Student: Which surface of the target does the binder cover?

Tutor: The target is a VOC family protein from Actinomycetota. The binder, a nanobody, covers a mostly helical patch with some adjoining loop residues, mixing hydrophobic and charged side chains.

Student: Here are the starting sequences, each numbered sequentially, with no antibody scheme.

Target: MELRIVRHTTRFDAACRFYGDVLGWPVTREWPAGDGQGRGRIFGYGDTARVELIEHTRQAEVSGLFLSVEHPDVATLHDTFAAAGVPILRGLADQPWGHRNLAVHDPTGLEVVFFQPL

Starting nanobody: QVQLVETGGGLVQAGGSLRLSCAASGNISGITSMGWFRQAPGKQRELVAAIVDDDTTHYADSVKGRFTISRDNTKGSVYLQMNSLKPEDTAVYYCAALVSDPGFLGKIYWGRGTQVTVSS

Structure prediction before any mutation:
């Protein structure tokens, strides 16, 4: 059983590099453009969570929504984002609720918070 | 696996220059970014400069205008030209490579580091 977050984007290649190359999430499904639809790619996080990217000619802004993603080593992820040239929205912080976190925007403008329970 | 070897560190007087080199070996076809980090005693490791596959470069604010990252036409070799060196540039400099293919996505590899010491 899967939960998919589906994002239509004008930045398909950049978004795929972020989830695939930078984050290292495996591709679970992909398809070419055809039949009046843009190309698509699905990235897996764990057994059930998925981010699905679909190429479109328009991209809506997102507000009031972000992804919150557990990562076992947020400090190493910070260095990975720096090496990949991904701007850090909020740097590493140890929060009062016991998480170390950071935040970036993905290439589609979606905020992604990475957290590590301490 | 990717192995990284740094060369070109040493002692230099303030205002001087050094050129660091890094060579990657092993399965280098999946490298998507290379760069330099540094760590001074008692400080956290920080990005100095990075160059990604499309030749886009990124620099720490503290080195902009003084340091230049470059690479050869082939993947696996990266250079850091450091000009107008200051005592605060004293650190161990680490080469880093971000690898996405084959078989590993989003993995960072580190060199052993090379010491740079800038005397006043």
């Amino acid at each position: 059983m899967e939960l998919r977050i589906v994002r239509h984007t004008t930045r398909f290649d950049a978004a795929c590099r972020f989830y695939g190359d930078v984050l290292g999430w495996p591709v679970t499904r992909e398809w070419p453009a055809g039949d009046g639809q843009g190309r698509g790619r699905i990235f897996g996080y764990g057994d059930t969570a998925r981010v699905e990217l679909i190429e479109h000619t328009r991209q809506a802004e997102v507000s009031g929504l972000f992804l919150s993603v557990e990562h076992p080593d947020v400090a190493t992820l910070h260095d990975t984002f720096a090496a990949a040239g991904v701007p850090i929205l909020r740097g590493l912080a140890d929060q009062p609720w016991g998480h170390r976190n950071l935040a970036v925007h993905d290439p589609t403008g979606l905020e992604v918070v990475f957290f590590q329970p301490l | 696996q990717v192995q990284l070897v740094e060369t070109g560190g040493g002692l230099v007087q303030a205002g001087g220059s050094l050129r660091l080199s890094c060579a990657a070996s092993g399965n280098i076809s999946g490298i998507t970014s290379m760069g330099w980090f540094r760590q001074a005693p008692g400080k956290q490791r920080e990005l100095v400069a990075a160059i990604v596959d499309d030749d886009t470069t990124h620099y720490a604010d503290s080195v902009k205008g003084r340091f230049t990252i470059s690479r050869d036409n082939t993947k696996g070799s990266v250079y850091l030209q450091m000009n107008s060196l200051k005592p605060e540039d004293t650190a161990v400099y680490y080469c880093a490579a971000l690898v996405s293919d084959p078989g590993f996505l989003g993995k960072i590899y580190w060199g052993r580091g090379t010491q740079v010491t800038v005397s006043s």

Tutor: Every structure and effect on binding here is computed, not measured. Each variant is built on the reference, the best design so far, and its swaps carry forward only if it comes out ahead.

Student: First, V52L and G106R. The binder's Val52 rests against the target's Ala84, and Gly106 grazes target residues 22 to 24.

Tutor: This variant comes out behind in the prediction, with no reliable placement on the target. Both swaps add bulk, so crowding is possible.

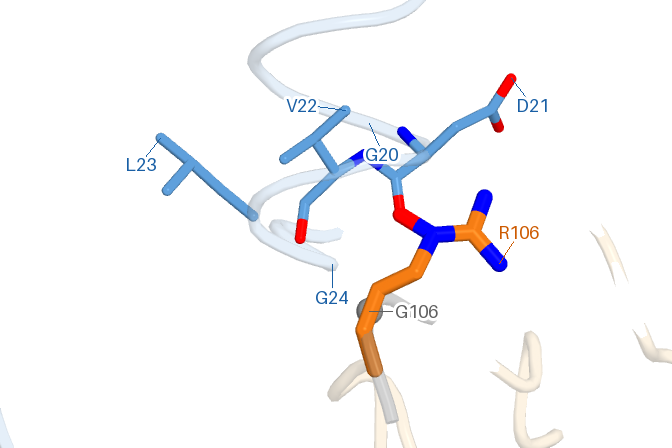
G106R near target Val22, Leu23 and Gly24, with the old side chain gray, the new one orange and target residues blue. Throughout, dashed lines are the polar contacts of just the one model drawn; only those that persist from model to model count as bonds in the text.

Student: What about L98Q and S100G? In CDR3, Leu98 lies against the target's Thr80 and Ala84, and Ser100 hydrogen-bonds to its Asp21.

Tutor: The prediction puts it behind, and its position is uncertain. Losing either a hydrophobic side chain or a hydroxyl could explain that.

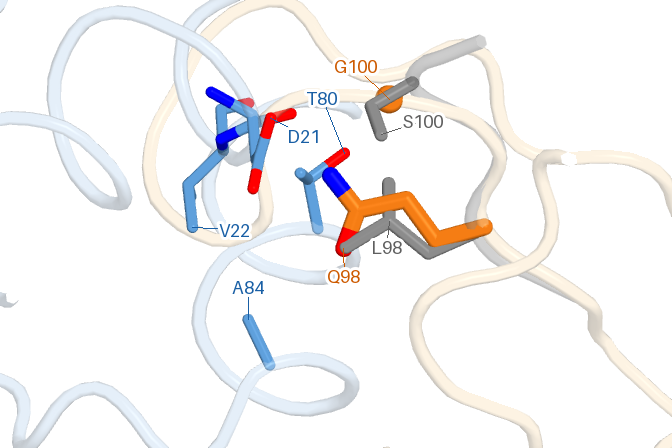
L98Q and S100G laid onto the earlier design's pose, near target Asp21, Thr80 and Ala84.

Student: Next, T32L and G106P. Thr32 in CDR1 only brushes the target's Asp21, and Gly106 skims the stretch around its Val22.

Tutor: That comes out far ahead in the prediction and becomes the reference. Leu32 settles against Asp21 and Pro106 against Val22. The binder's Asp53 gains a salt bridge to target Arg17 and Ile108 meets target Thr80, while Val52 and Trp110 lose their hold. Both swaps plausibly fill loose space, so neither gets sole credit.

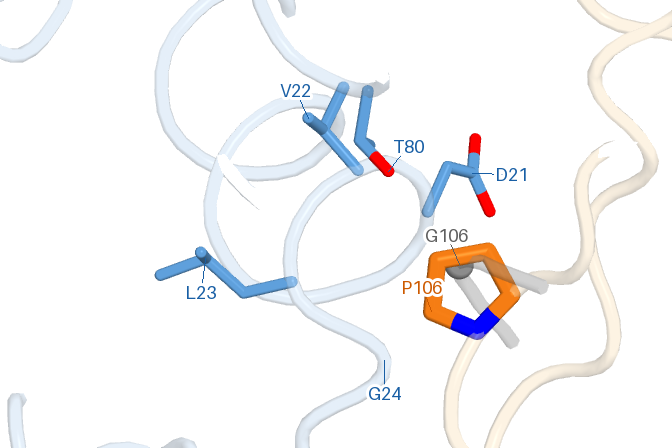
G106P near target Val22, Leu23 and Thr80.

Student: And P102H with F104T? In CDR3, Pro102 grazes the target's Gly20 and Asp21, and Phe104 its Gly24.

Tutor: It falls behind in the prediction. His102 finds no lasting partner, Thr104 stays marginal, and Leu98 leaves target Ala83. These peripheral residues may help shape the loop.

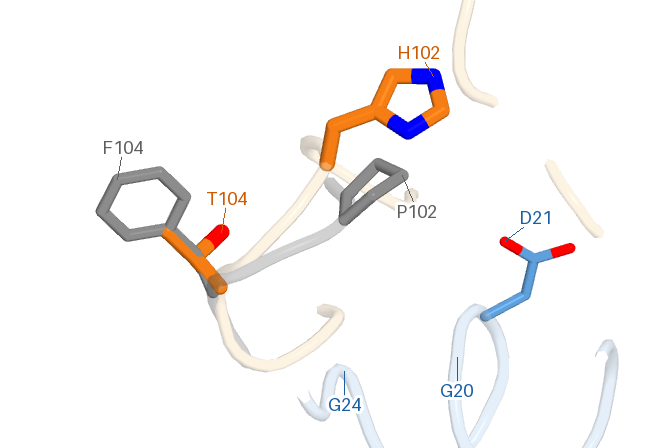
P102H and F104T near target Gly20, Asp21 and Gly24.

Student: Then G103N and P106A? Gly103 skims target residues 24 to 26, and Pro106 sits against target Val22.

Tutor: The pair comes out ahead in the prediction, making a new reference. Asn103 remains peripheral, but Ala106 keeps the Val22 contact and adds a backbone-to-backbone hydrogen bond there. The binder's Leu105 now nestles among target Leu23, Leu77 and Thr80, although Ala50 and Leu98 give up some packing. Alanine has the backbone NH that proline lacks, which may let the loop seat more closely.

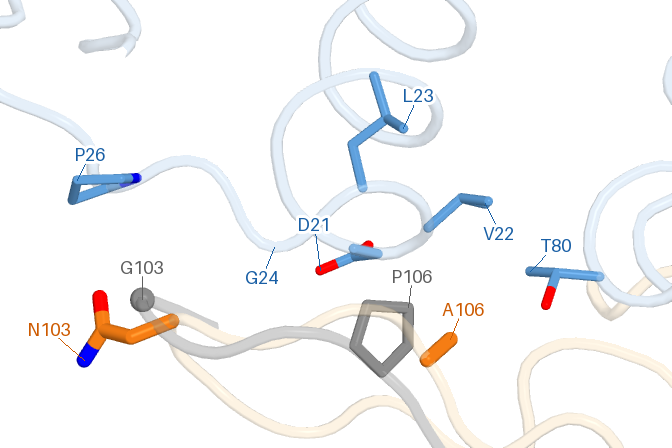
P106A and G103N near target Val22, Gly24 and Pro26.

Student: How do L32Y and N103L fare? Leu32 touches the target's Asp21 and Val22, while Asn103 brushes its Gly24 and Pro26.

Tutor: They land behind in the prediction. Tyr32 additionally reaches target Arg17 and Ala84, but Leu103 has no stable contact, and Leu105 leaves target Leu23 and Leu77. The gains may not repay that hydrophobic loss.

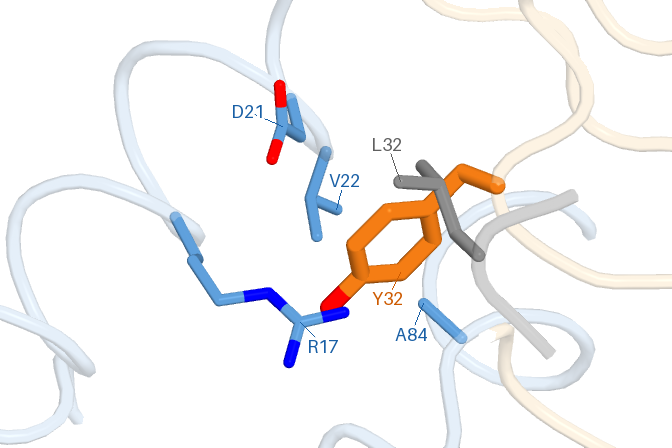
L32Y near target Arg17, Asp21, Val22 and Ala84.

Student: Consider L32P and D54N. Leu32 covers target Asp21 and Val22; Asp54 in CDR2 has no regular partner.

Tutor: The prediction leaves this far behind, without a dependable pose. Proline might distort CDR1, though the swap at 54 cannot be cleared.

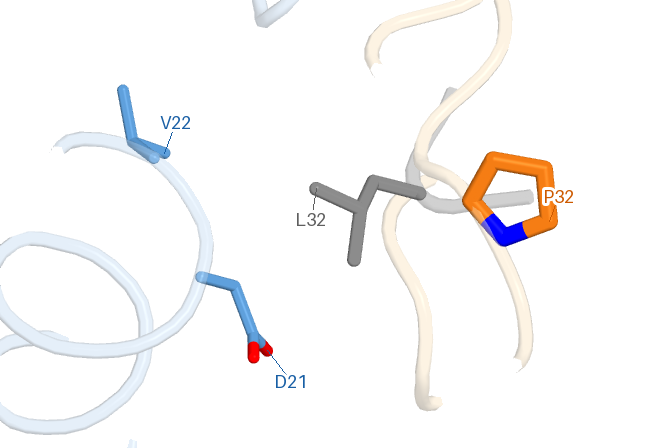
L32P near target Asp21 and Val22.

Student: What of L32F, at that same spot, with V52L? Val52 now just grazes the target's Ala84.

Tutor: It comes out behind in the prediction. Phe32 keeps Val22 but lets go of Asp21. Leu52 reaches Ala84, and Phe104 gains a backbone hydrogen bond with target Gly24. With so much added, the contacts don't readily explain the drop.

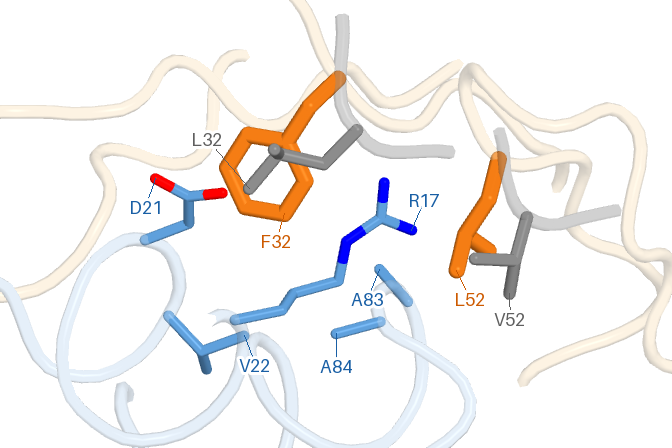
L32F and V52L near target Asp21, Val22 and Ala84.

Student: Now L32H and A106F. Both old residues touch the target's Val22, and Ala106 bonds to its backbone.

Tutor: This one is far behind in the prediction, and no placement is trustworthy. A ring at 106 may be too big for such a close approach, and histidine is more polar than leucine.

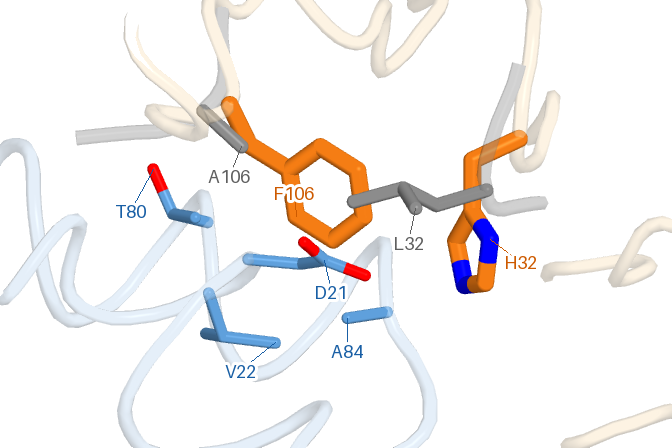
A106F and L32H near target Asp21, Val22 and Thr80.

Student: F104Y and A106S each add a hydroxyl. Phe104 skims target residues 22 to 24, and Ala106 holds target Val22.

Tutor: Together they come out far behind in the prediction. Ser106 hydrogen-bonds to the backbone of target Asp21 and Val22, and Tyr104 only grazes Gly24. Leu105 loses target Leu23, Leu77 and Thr80, suggesting that the loop shifts at the expense of hydrophobic packing.

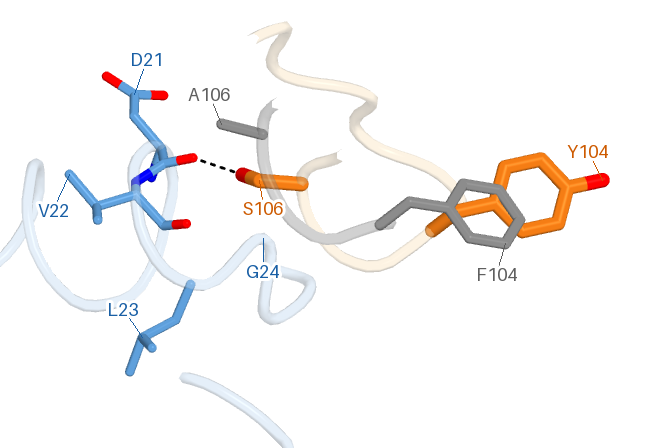
A106S and F104Y near target Asp21, Val22 and Gly24.

Student: What happens with D53G and L105M? Asp53 pairs with the target's Arg17, and Leu105 sits among its Leu23, Leu77 and Thr80.

Tutor: The variant drops far behind in the prediction. Gly53 cannot form the salt bridge. Met105 keeps Leu23 but trades Leu77 and Thr80 for target His71. Either the lost charge or the altered fit could be responsible.

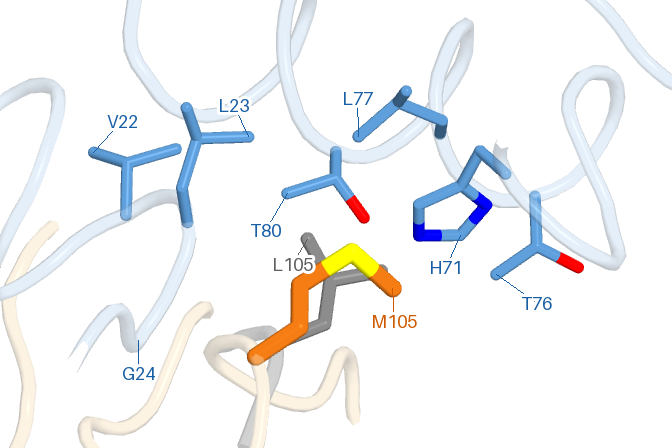
L105M near target Leu23, His71, Leu77 and Thr80.

Student: And N103Y with I108T? Asn103 lies lightly by target Gly24 and Pro26; Ile108 in CDR3 leans on target Asp79.

Tutor: In the prediction, it finishes far behind. Tyr103 merely brushes Gly24, and Thr108 leaves Asp79, only skimming Thr80. The smaller, more polar threonine probably covers that helix less well, though tyrosine may contribute.

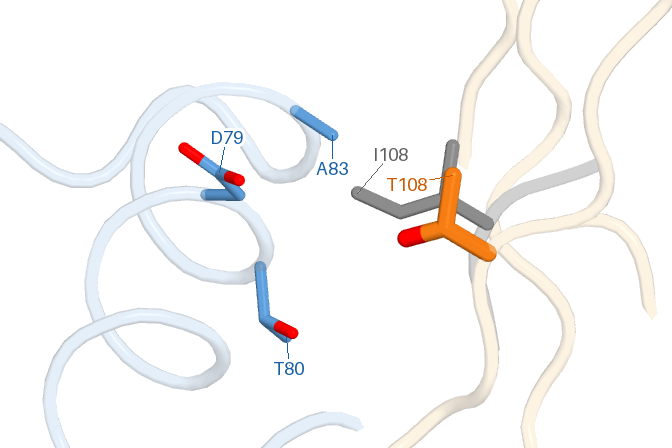
I108T near target Asp79, Thr80 and Ala83.

Student: Next are L32R and I108L. Leu32 meets the target's Asp21 and Val22, and Ile108 its Asp79.

Tutor: They come out far behind in the prediction. Leu108 keeps Asp79, and Arg32 forms a salt bridge with Asp21 but loses Val22. The Asp53 bridge to target Arg17 disappears, as does Leu105's contact with Leu23. A second arginine so near Arg17 may disrupt the existing pairing.

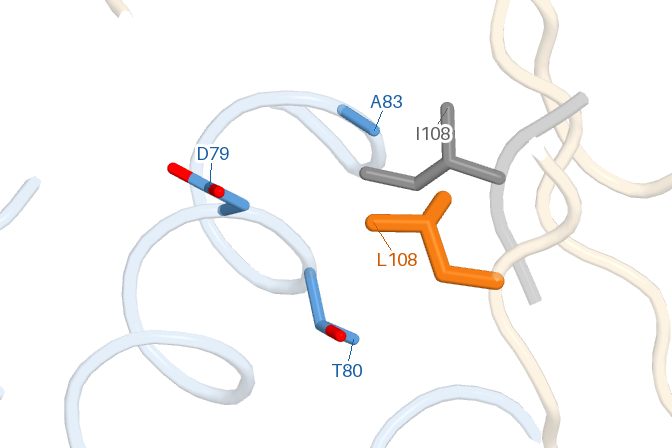
I108L near target Asp79, Thr80 and Ala83.

Student: How about S33F and D53E? Ser33 in CDR1 hydrogen-bonds to the target's Ala83 backbone, and Asp53 pairs with its Arg17.

Tutor: The prediction places it far behind, with no convincing pose. Phenylalanine puts bulk where a hydroxyl was, and glutamate, though still negative, may be too long.

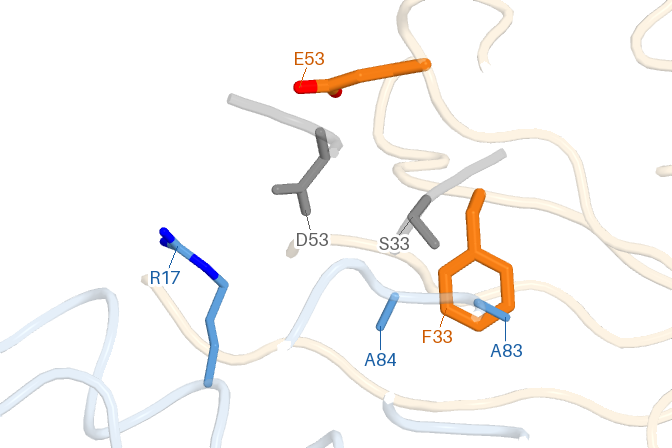
S33F and D53E near target Arg17, Ala83 and Ala84.

Student: Then L32K and I108V, replacing the leucine against target Asp21 and Val22 and the isoleucine against target Asp79?

Tutor: That ends up far behind in the prediction, and its placement is unresolved. Lysine may suit the hydrophobic Val22 poorly, and valine has less reach than isoleucine.

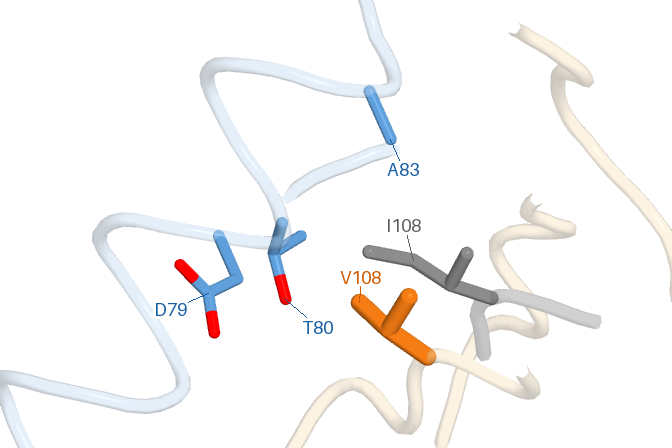
I108V near target Asp79, Thr80 and Ala83.

Student: What about F104L and A106L? Phe104 brushes target residues 22 to 24, while Ala106 sits tight against target Val22.

Tutor: Far behind is where the prediction puts it, with no credible pose. Leucine at 106 may push the two backbones apart, though the swap at 104 could matter too.

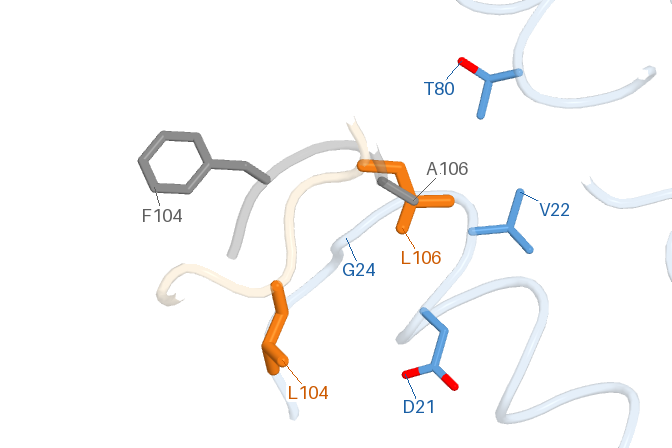
A106L and F104L near target Val22, Gly24 and Thr80.

Student: Now A50T and F104K. Ala50 in CDR2 hardly reaches the target's Ala83, and Phe104 skims its residues 22 to 24.

Tutor: This comes out ahead in the prediction and takes over as the reference. Thr50 rests against Ala83 and hydrogen-bonds to its backbone, a natural fit for a side chain with both methyl and hydroxyl. Lys104 only grazes target residues 21 to 24, but its charge may complement Asp21. Either swap could be helping.

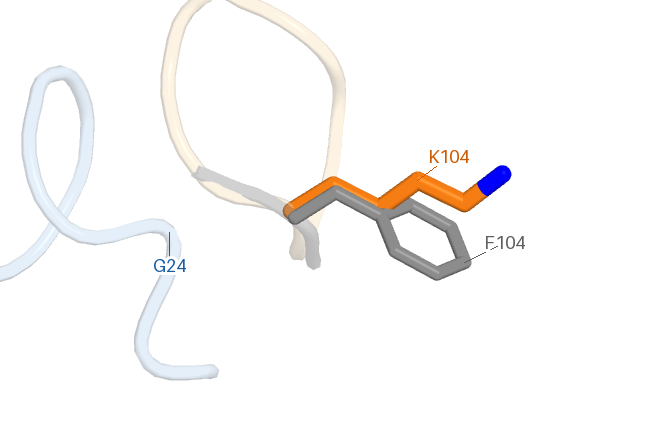
F104K near target Gly24.

Student: And D54L with S100A? Asp54 has no consistent partner, and Ser100 now only brushes the target's Asp21.

Tutor: It comes out about level in the prediction, so the reference stays. Leu54 finds no partner either, Ala100 still brushes Asp21, and Val52 regains target Ala84. Neither old side chain seems essential in this design.

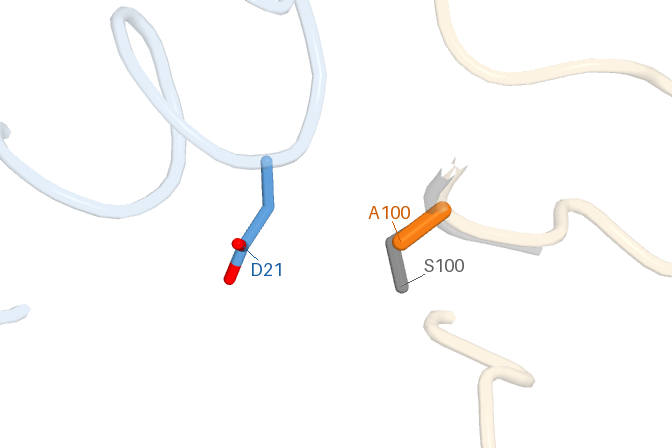
S100A near target Asp21.

Student: What do D53W and A106Y do? Asp53 bridges to the target's Arg17, and Ala106 bonds to its Val22.

Tutor: They come out far behind in the prediction, without a reliable pose. Tryptophan removes the negative charge, and tyrosine probably crowds Val22.

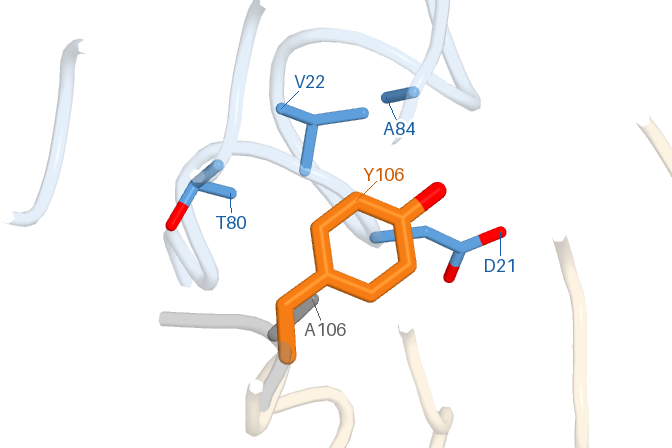
A106Y near target Asp21, Val22 and Thr80.

Student: Which design is best overall?

Tutor: The one carrying T32L, A50T, G103N, F104K and G106A. It comes out far ahead of the start in the prediction, with a confidently modelled interface.

Final nanobody: QVQLVETGGGLVQAGGSLRLSCAASGNISGILSMGWFRQAPGKQRELVATIVDDDTTHYADSVKGRFTISRDNTKGSVYLQMNSLKPEDTAVYYCAALVSDPNKLAKIYWGRGTQVTVSS

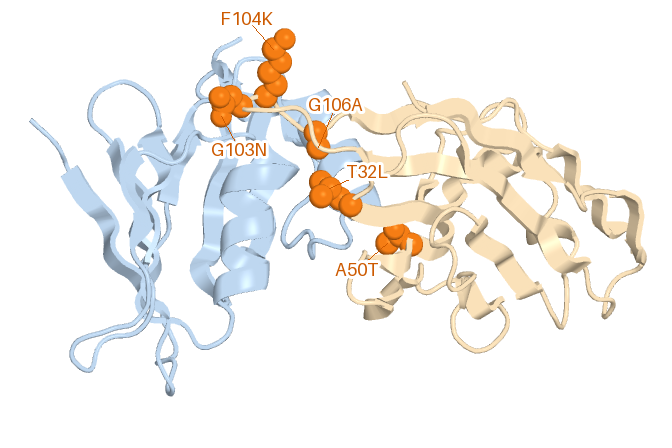
The final complex, with the target pale blue, the binder pale orange and side chains that differ from the start as orange spheres.

Student: So what does this target want from a binder?

Tutor: Swaps came in pairs, so single-position preferences are inferences. Around the target's Val22, the predictions favor leucine at binder position 32 and a small alanine with a free backbone NH at 106. They favor leucine at 105 for the patch of target Leu23, Leu77 and Thr80, and aspartate at 53 opposite target Arg17.

Along the target's other helix, they favor small hydroxyl side chains, Ser33 and Thr50, bonding to the Ala83 backbone, with hydrophobic cover from Phe37, Leu47, Leu98 and Ile108. The binder's Arg45 pairs with target Asp79, and His58 bonds to the Gly85 backbone.

They disfavor bulk at 106, rings or positive charge at 32, shorter side chains at 108, and new polar contacts that cost Leu105 its hydrophobic seat.